# Shaping a nanobody interface on MbtK

Consider one glutamate, set between a leucine and a proline in a surface loop of MbtK, a bacterial lysine N-acyltransferase. It offers a binder both a negative charge and a short carbon stalk to rest against. The rest of our site mixes further acidic residues with aromatic rings.

The target sequence is: MGRTVVFRDLQRDDFPLLARWLAEPQVARWWNHAYDEESLEKDFGAAVDGTDPTRLLLAHVDSLEGMPFGLLQHYRFDSYPEYGVELGPLLSVPAGALSIDYLIGESSCRGMGLGAEMIRAGVSDGWAGHPGSDDVIVPVAAGNHASRRALLRAGFREIAWGPLEPDNPIDPPEHVVHGIRRPGLSSRTPTSAASGSRPR

Our starting nanobody is: EVQLVESGGGLVQAGGSLRLSCAASGFTFSDYRMGWYRQAPGKQRVVVASISRAGRGVYANSVKGRFTISRDNAKNTVYLQMNSLKPEDTAVYYCARVPRRPAGGPSSWGQGTQVTVSS

The two are predicted to dock like this:
Amino acid sequence: MGRTVVFRDLQRDDFPLLARWLAEPQVARWWNHAYDEESLEKDFGAAVDGTDPTRLLLAHVDSLEGMPFGLLQHYRFDSYPEYGVELGPLLSVPAGALSIDYLIGESSCRGMGLGAEMIRAGVSDGWAGHPGSDDVIVPVAAGNHASRRALLRAGFREIAWGPLEPDNPIDPPEHVVHGIRRPGLSSRTPTSAASGSRPR
Amino acid sequence: EVQLVESGGGLVQAGGSLRLSCAASGFTFSDYRMGWYRQAPGKQRVVVASISRAGRGVYANSVKGRFTISRDNAKNTVYLQMNSLKPEDTAVYYCARVPRRPAGGPSSWGQGTQVTVSS
Repeated sequence: MGRTVVFRDLQRDDFPLLARWLAEPQVARWWNHAYDEESLEKDFGAAVDGTDPTRLLLAHVDSLEGMPFGLLQHYRFDSYPEYGVELGPLLSVPAGALSIDYLIGESSCRGMGLGAEMIRAGVSDGWAGHPGSDDVIVPVAAGNHASRRALLRAGFREIAWGPLEPDNPIDPPEHVVHGIRRPGLSSRTPTSAASGSRPR
Repeated sequence: EVQLVESGGGLVQAGGSLRLSCAASGFTFSDYRMGWYRQAPGKQRVVVASISRAGRGVYANSVKGRFTISRDNAKNTVYLQMNSLKPEDTAVYYCARVPRRPAGGPSSWGQGTQVTVSS
């Protein structure tokens, strides 16, 4: 079986699963997120309802049948200017840039390369939903080596570093900012010619 | 419940200074990033500055170098020192907890404090 990641939108019926994932030590270590019902509703409910523009996606392998293995969310920095202001000392966030957050919830699915596959699929989903966006920018705590490796394998580059507020206060503030650009369209306007005359 | 009470606004001449305060209650203040926001007449509320739990401030470009955000966790208070004020800084200023997740958004707002900068 190949390893294609497919997504579906998170629903409230998934909150018990999400609570279990957020309680796992390997997830909690980095996400440090409350997982009681009230907290999940407060932090995810508006996006589930579509009244907040963040997309919350459950990741499955190969088809939507069976259990999902992880969560990925993507959003535009322009929708949450606080995050662009926070990043400002490290880099100028491009207009229309997206970011992602992600976790692998099922422990049996860690260490299998699924993180990089989920990240690639999430970037594709974000760009499909945002045709004007050319960039995805992802800051990661410097000590979160698994996440940093997954981003590099998914084609991200390290583009900046410096202090940011960590999700877990036990962490040093140092983060590495990763970026990926939409593959160029200009390199081969079908045009090289498709239509009549080719630039250079 | 969460309460955030802004104070310190007023009328000031361009080039002047004001110091805003925000008293917080109903939550564990030291666990949250805090922010100052402003809303000019007829415009959307926008972020001006935020401060980490450890006290590191970051700023919108329009106020960088003129405004300083600070916090006192013992008093559950966040401050905004505003120097070299300009007429375009005229707005109602609000404090809020900075959301942990994009979907969370600031969950409540106080009445704010009016800042008016005359030319």

Every structure and outcome here comes from computation, with no affinity measured. Numbering runs sequentially along each chain, without an antibody scheme. We compare each candidate with the parent sequence, the best design so far.

At the start, the binder's R33, S52 and R53 gather around that glutamate, target E165. Binder V47, V58 and V98 lie along a helix carrying target E82 and E86, while CDR3 reaches toward the target's aromatic residues.

## 1. R33→K/R53→Q/R100→D/R101→S

We begin with R33→K/R53→Q/R100→D/R101→S, which scores below the parent sequence. In the parent, R33 in CDR1 forms a salt bridge with target E86, and R53 in CDR2 forms one with target E165. In CDR3, R100 hydrogen-bonds to the backbone of target W31 and N32, and R101 rests against target W31 and H33.

The candidate cannot be placed reliably. Losing so much positive charge probably suits an acidic site poorly, but we cannot single out one change.

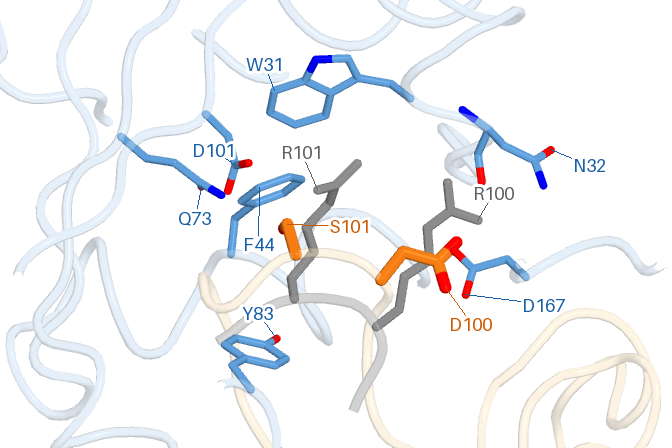
R101→S and R100→D near target W31, N32 and D167, with old side chains gray, new ones orange and target residues blue. Throughout, dashed lines are the polar contacts of just the one model drawn; a bond that most other predictions lack is treated as absent in the text.

## 2. R101→Y

With R101→Y, the candidate scores about level with the parent sequence, which we keep. Tyrosine preserves the packing against target W31 and H33 and adds a hydrogen bond to the W31 backbone. Elsewhere, binder S50 meets target E86. An aromatic ring can apparently stand in for arginine's flat end here, though the added contacts bring no clear gain.

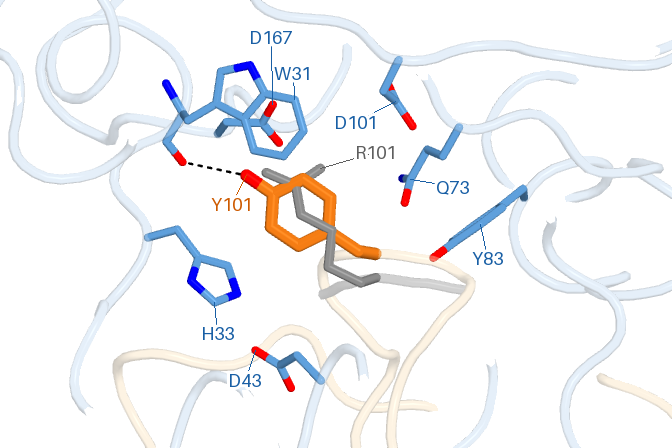
R101→Y among target residues including W31, H33 and D167.

## 3. A54→G

The predicted effect of A54→G is roughly neutral, so alanine stays. This CDR2 residue only grazes target E165, and glycine makes no lasting contact. The methyl group seems to contribute little.

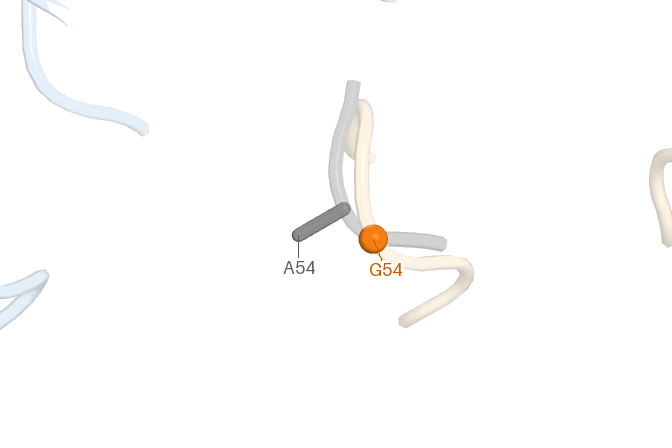
A54→G, with no target residue near enough to draw.

## 4. R53→K/V58→D/R100→M/A103→K

The candidate carrying R53→K/V58→D/R100→M/A103→K is less likely to bind, by the model. It yields no trustworthy structure, so we reason from the parent. There, V58 in CDR2 touches target V85, E86 and P89, and an aspartate could be repelled by that glutamate.

Methionine cannot supply R100's side-chain hydrogen bonds, and lysine has fewer donors than R53. A103 in CDR3 lightly brushes target D43, F44 and their neighbours, where lysine might be crowded. Any of these could contribute.

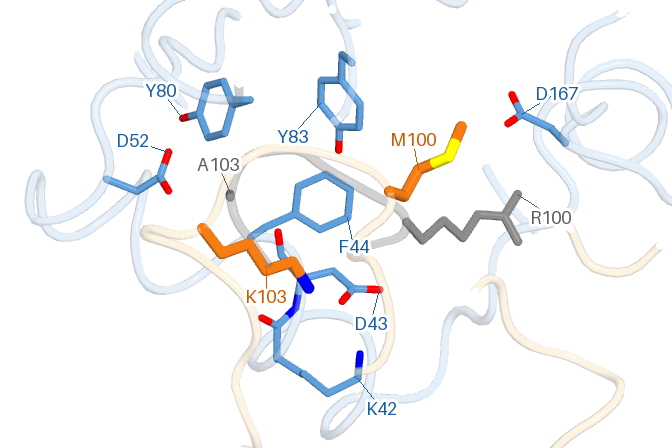
A103→K and R100→M laid onto the parent's pose, near target D43, F44, D52 and D167.

## 5. R53→L/A54→G/R100→S/G104→A

For R53→L/A54→G/R100→S/G104→A, the predicted effect is negative, and the binding position is uncertain. Leucine cannot form R53's salt bridge with target E165, and serine may be too short to reach the target backbone that R100 holds. Alanine adds bulk where G104 skims target K42 and D43. Since A54→G is neutral alone, suspicion falls mainly on the other changes.

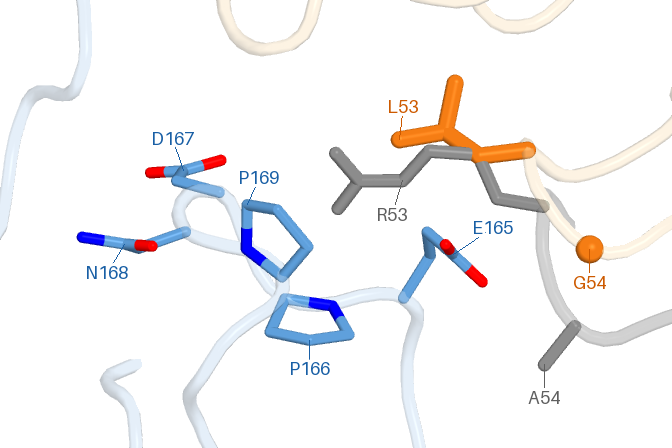
R53→L and A54→G beside the target loop from E165 to P169.

## 6. R53→H

With R53→H alone, the nanobody is expected to be a weaker binder. Look at what this arginine does in the parent. Its side chain lies against target E165 and P169, pairs with the charge of E165, and hydrogen-bonds to the backbone of target P166. Its own backbone also bonds to E165.

Histidine is shorter and usually uncharged, and no dependable complex emerges with it. We can infer that reach, charge or both matter here.

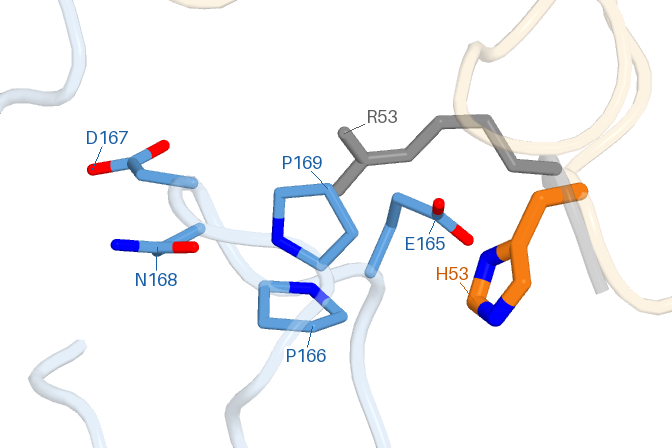
R53→H facing target E165, P166 and P169.

## 7. P99→W

P99→W scores below the parent sequence. The proline sits in CDR3, where its backbone accepts a hydrogen bond from target Y83. Proline restricts a loop's shape, so tryptophan may loosen that shape or simply be too large. Without a reliable placement, we cannot tell which.

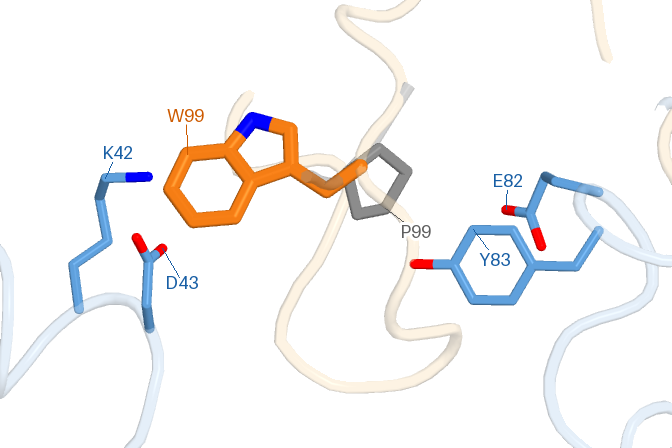
P99→W superimposed on the parent's pose, near target K42, D43, E82 and Y83.

## 8. V98→I/P99→R/R101→G/S107→I

Together, V98→I/P99→R/R101→G/S107→I make binding less likely, by the model. In the parent's CDR3, V98 touches target E82, while S107 has no stable partner. The candidate's contacts are unresolved, but glycine has no side chain to replace R101 against target W31 and H33. Removing a proline while adding a glycine may also make the loop too flexible. Our parent is still the starting sequence.

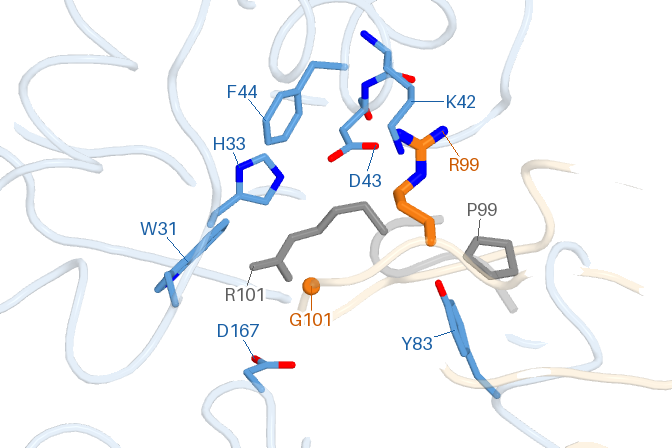
R101→G and P99→R laid onto the parent's pose, near target W31, H33, D43 and Y83.

## 9. V58→A

V58→A scores above the parent sequence and is carried forward. Alanine keeps the contacts with target V85 and E86 but gives up P89. Meanwhile, binder R33 and S50 both gain packing against target E86.

A smaller side chain may let this face of the nanobody settle closer to the helix. Unlike the aspartate in candidate 4, alanine also brings no negative charge toward that glutamate.

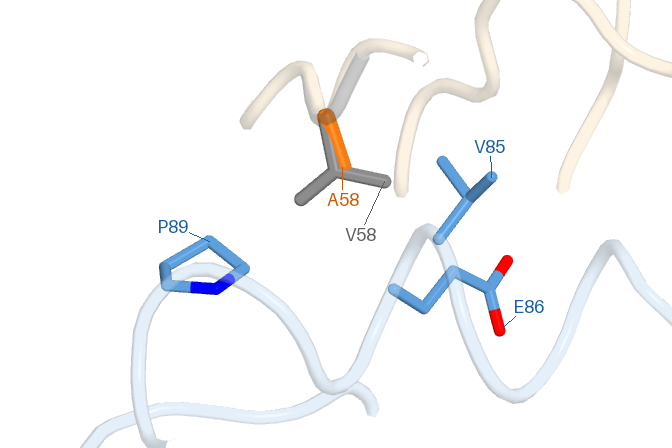
V58→A against target V85, E86 and P89.

## 10. R33→K/R53→T/R56→T/R100→H

The predicted effect of R33→K/R53→T/R56→T/R100→H is strongly negative. In this parent, R33 and R53 form salt bridges with target E86 and E165. R56 in CDR2 lies along target P163 and L164, bonding to the latter's backbone, and R100 bonds to the backbone of target N32.

No convincing arrangement is found for the candidate. Every replacement is shorter than arginine and only lysine is reliably charged, so several polar links probably weaken together.

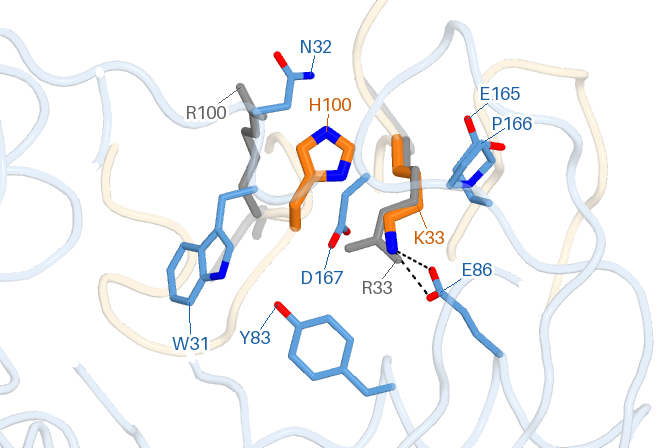
R100→H and R33→K with target residues including W31, N32, E86 and E165.

## 11. P106→E

With P106→E, the candidate is expected to be a much stronger binder, and it becomes the parent sequence. Neither residue at this CDR3 position makes a persistent contact with the target, so the contacts do not explain the result. Releasing proline's constraint might let the loop sit better, but that is conjecture.

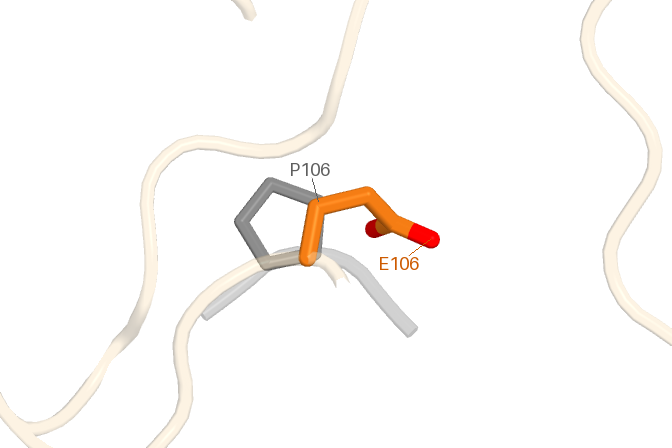
P106→E, with no target residue within drawing distance.

## 12. R33→F

R33→F scores far below the parent sequence. Phenylalanine still lies against target E86 and E165, but the salt bridge to E86 is gone. Binder S50 also loses its hydrogen bond and packing with E86, and binder R53 loses its backbone bond to E165.

New contacts appear, from binder S52, A103 and G104 to target E165, F44 and D43 respectively, yet they do not compensate. Filling the space between these glutamates seems insufficient without a positive charge.

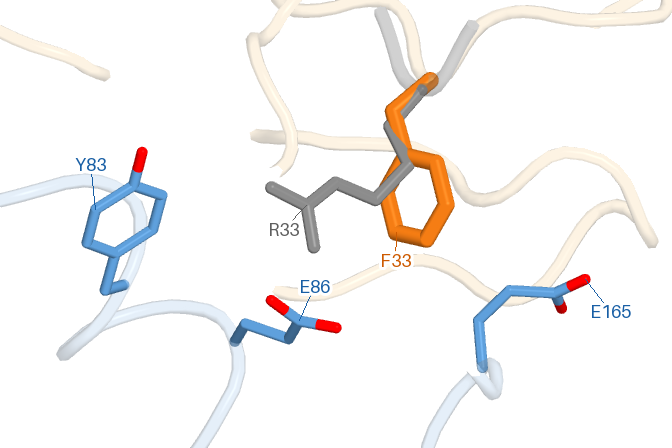
R33→F beside target Y83, E86 and E165.

## 13. R33→N/R56→Y/Y59→Q/G104→R

After R33→N/R56→Y/Y59→Q/G104→R, the nanobody is far less likely to bind, by the model. N33 loses the salt bridge to target E86, and Y56 leaves target P163 and L164 for P173. Position 59 only brushes target V85 either way. R104 rests on target D43, replacing glycine's backbone bond to target K42.

Binder S50 also lets go of target E86, and binder Y37 loses packing on target E82, although new hydrogen bonds form elsewhere. The losses at E86 echo candidate 12, but the other changes may share the blame.

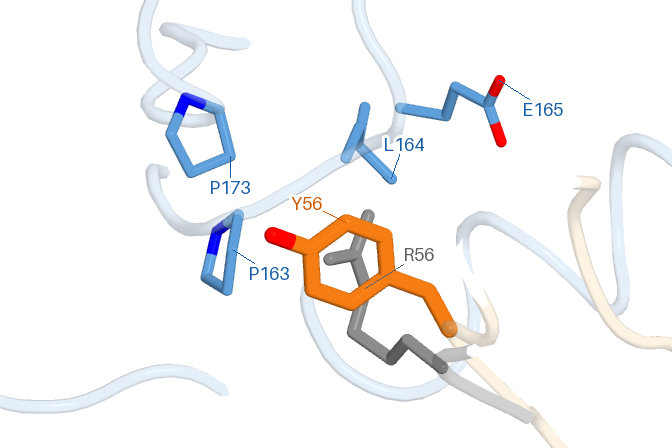
R56→Y near target P163, L164, E165 and P173.

## 14. V98→L/A103→G/G104→W/S107→Y

V98→L/A103→G/G104→W/S107→Y has a positive predicted effect, and all four CDR3 changes enter the parent sequence. L98 keeps the contact with target E82, while Y107 adds packing and a hydrogen bond there, where serine had no regular contact.

G103 gives up alanine's packing against target A47 and D52. W104 trades glycine's backbone bond to target K42 for a place against target W31, H33, D43 and F44, with a hydrogen bond to Q73. Tryptophan's broad ring and polar NH plausibly suit that aromatic patch.

Nearby, binder R100 gains a salt bridge to target D167, and binder R101 to target D101 and D167, while binder R33 and Y37 lose some packing. The credit belongs to the set as a whole.

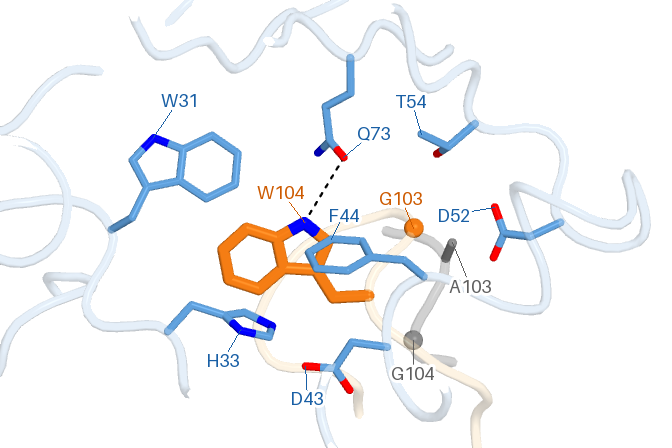
A103→G and G104→W among target W31, H33, D43, F44 and Q73.

## 15. R33→K/R53→N/R56→K/Y107→F

The candidate with R33→K/R53→N/R56→K/Y107→F is expected to be a much weaker binder. K33 retains the salt bridge to target E86, though binder S50 loses its hydrogen bond there. K56 bonds to the backbone of target P163, which arginine only grazes in this parent. F107 stays against target E82 but lacks the hydroxyl to bond with it.

N53 loses the whole hold on target E165 and P166, and new hydrogen bonds from binder S52 and R100 do not make up the deficit. Given candidate 6, position 53 is a likely contributor, though it is not isolated here.

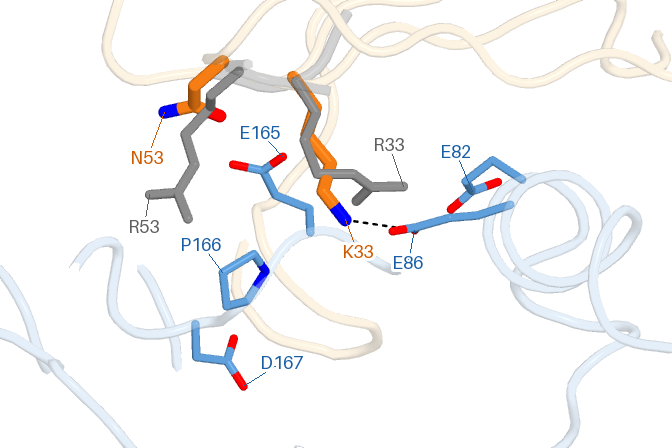
R53→N and R33→K near target E86, E165 and P166.

## What this target wants from a binder

The best design is candidate 14, which carries V58→A/V98→L/A103→G/G104→W/P106→E/S107→Y. It scores far above the start, and its interface is predicted with confidence.

Its sequence is: EVQLVESGGGLVQAGGSLRLSCAASGFTFSDYRMGWYRQAPGKQRVVVASISRAGRGAYANSVKGRFTISRDNAKNTVYLQMNSLKPEDTAVYYCARLPRRPGWGEYSWGQGTQVTVSS

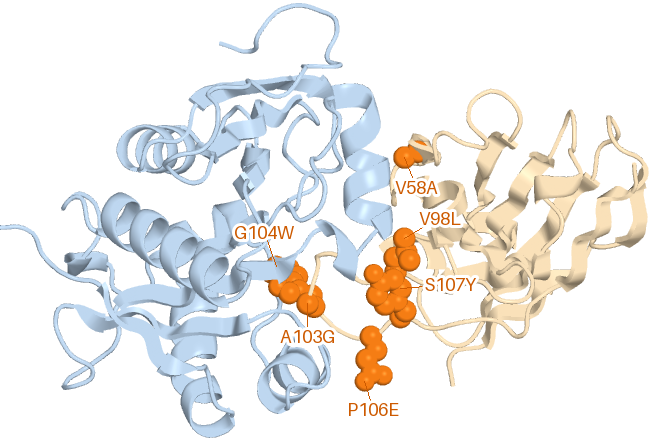
The whole final complex, with the target pale blue, the binder pale orange and side chains that differ from the start as orange spheres.

The predictions favor arginines at binder positions 33 and 53, facing target E86 and E165, and single changes support both. Along the target helix, they favor a small, uncharged side chain at binder position 58. Hydroxyl groups on binder Y37, S50 and Y107 bond to the helix's glutamates, while V47 and L98 supply packing.

In CDR3, the favored combination puts W104, preceded by glycine, against the aromatic patch, and P102 against target Y75, Y80 and Y83. Binder R100 and R101 pair with target aspartates, although tyrosine is tolerated at 101 in the starting sequence. Glutamate is strongly preferred to proline at 106, for reasons the contacts leave open.

The predictions argue against replacing several interface arginines at once, swapping P99 for a bulky residue, or offering the target's glutamates a nonpolar ring in place of a salt bridge.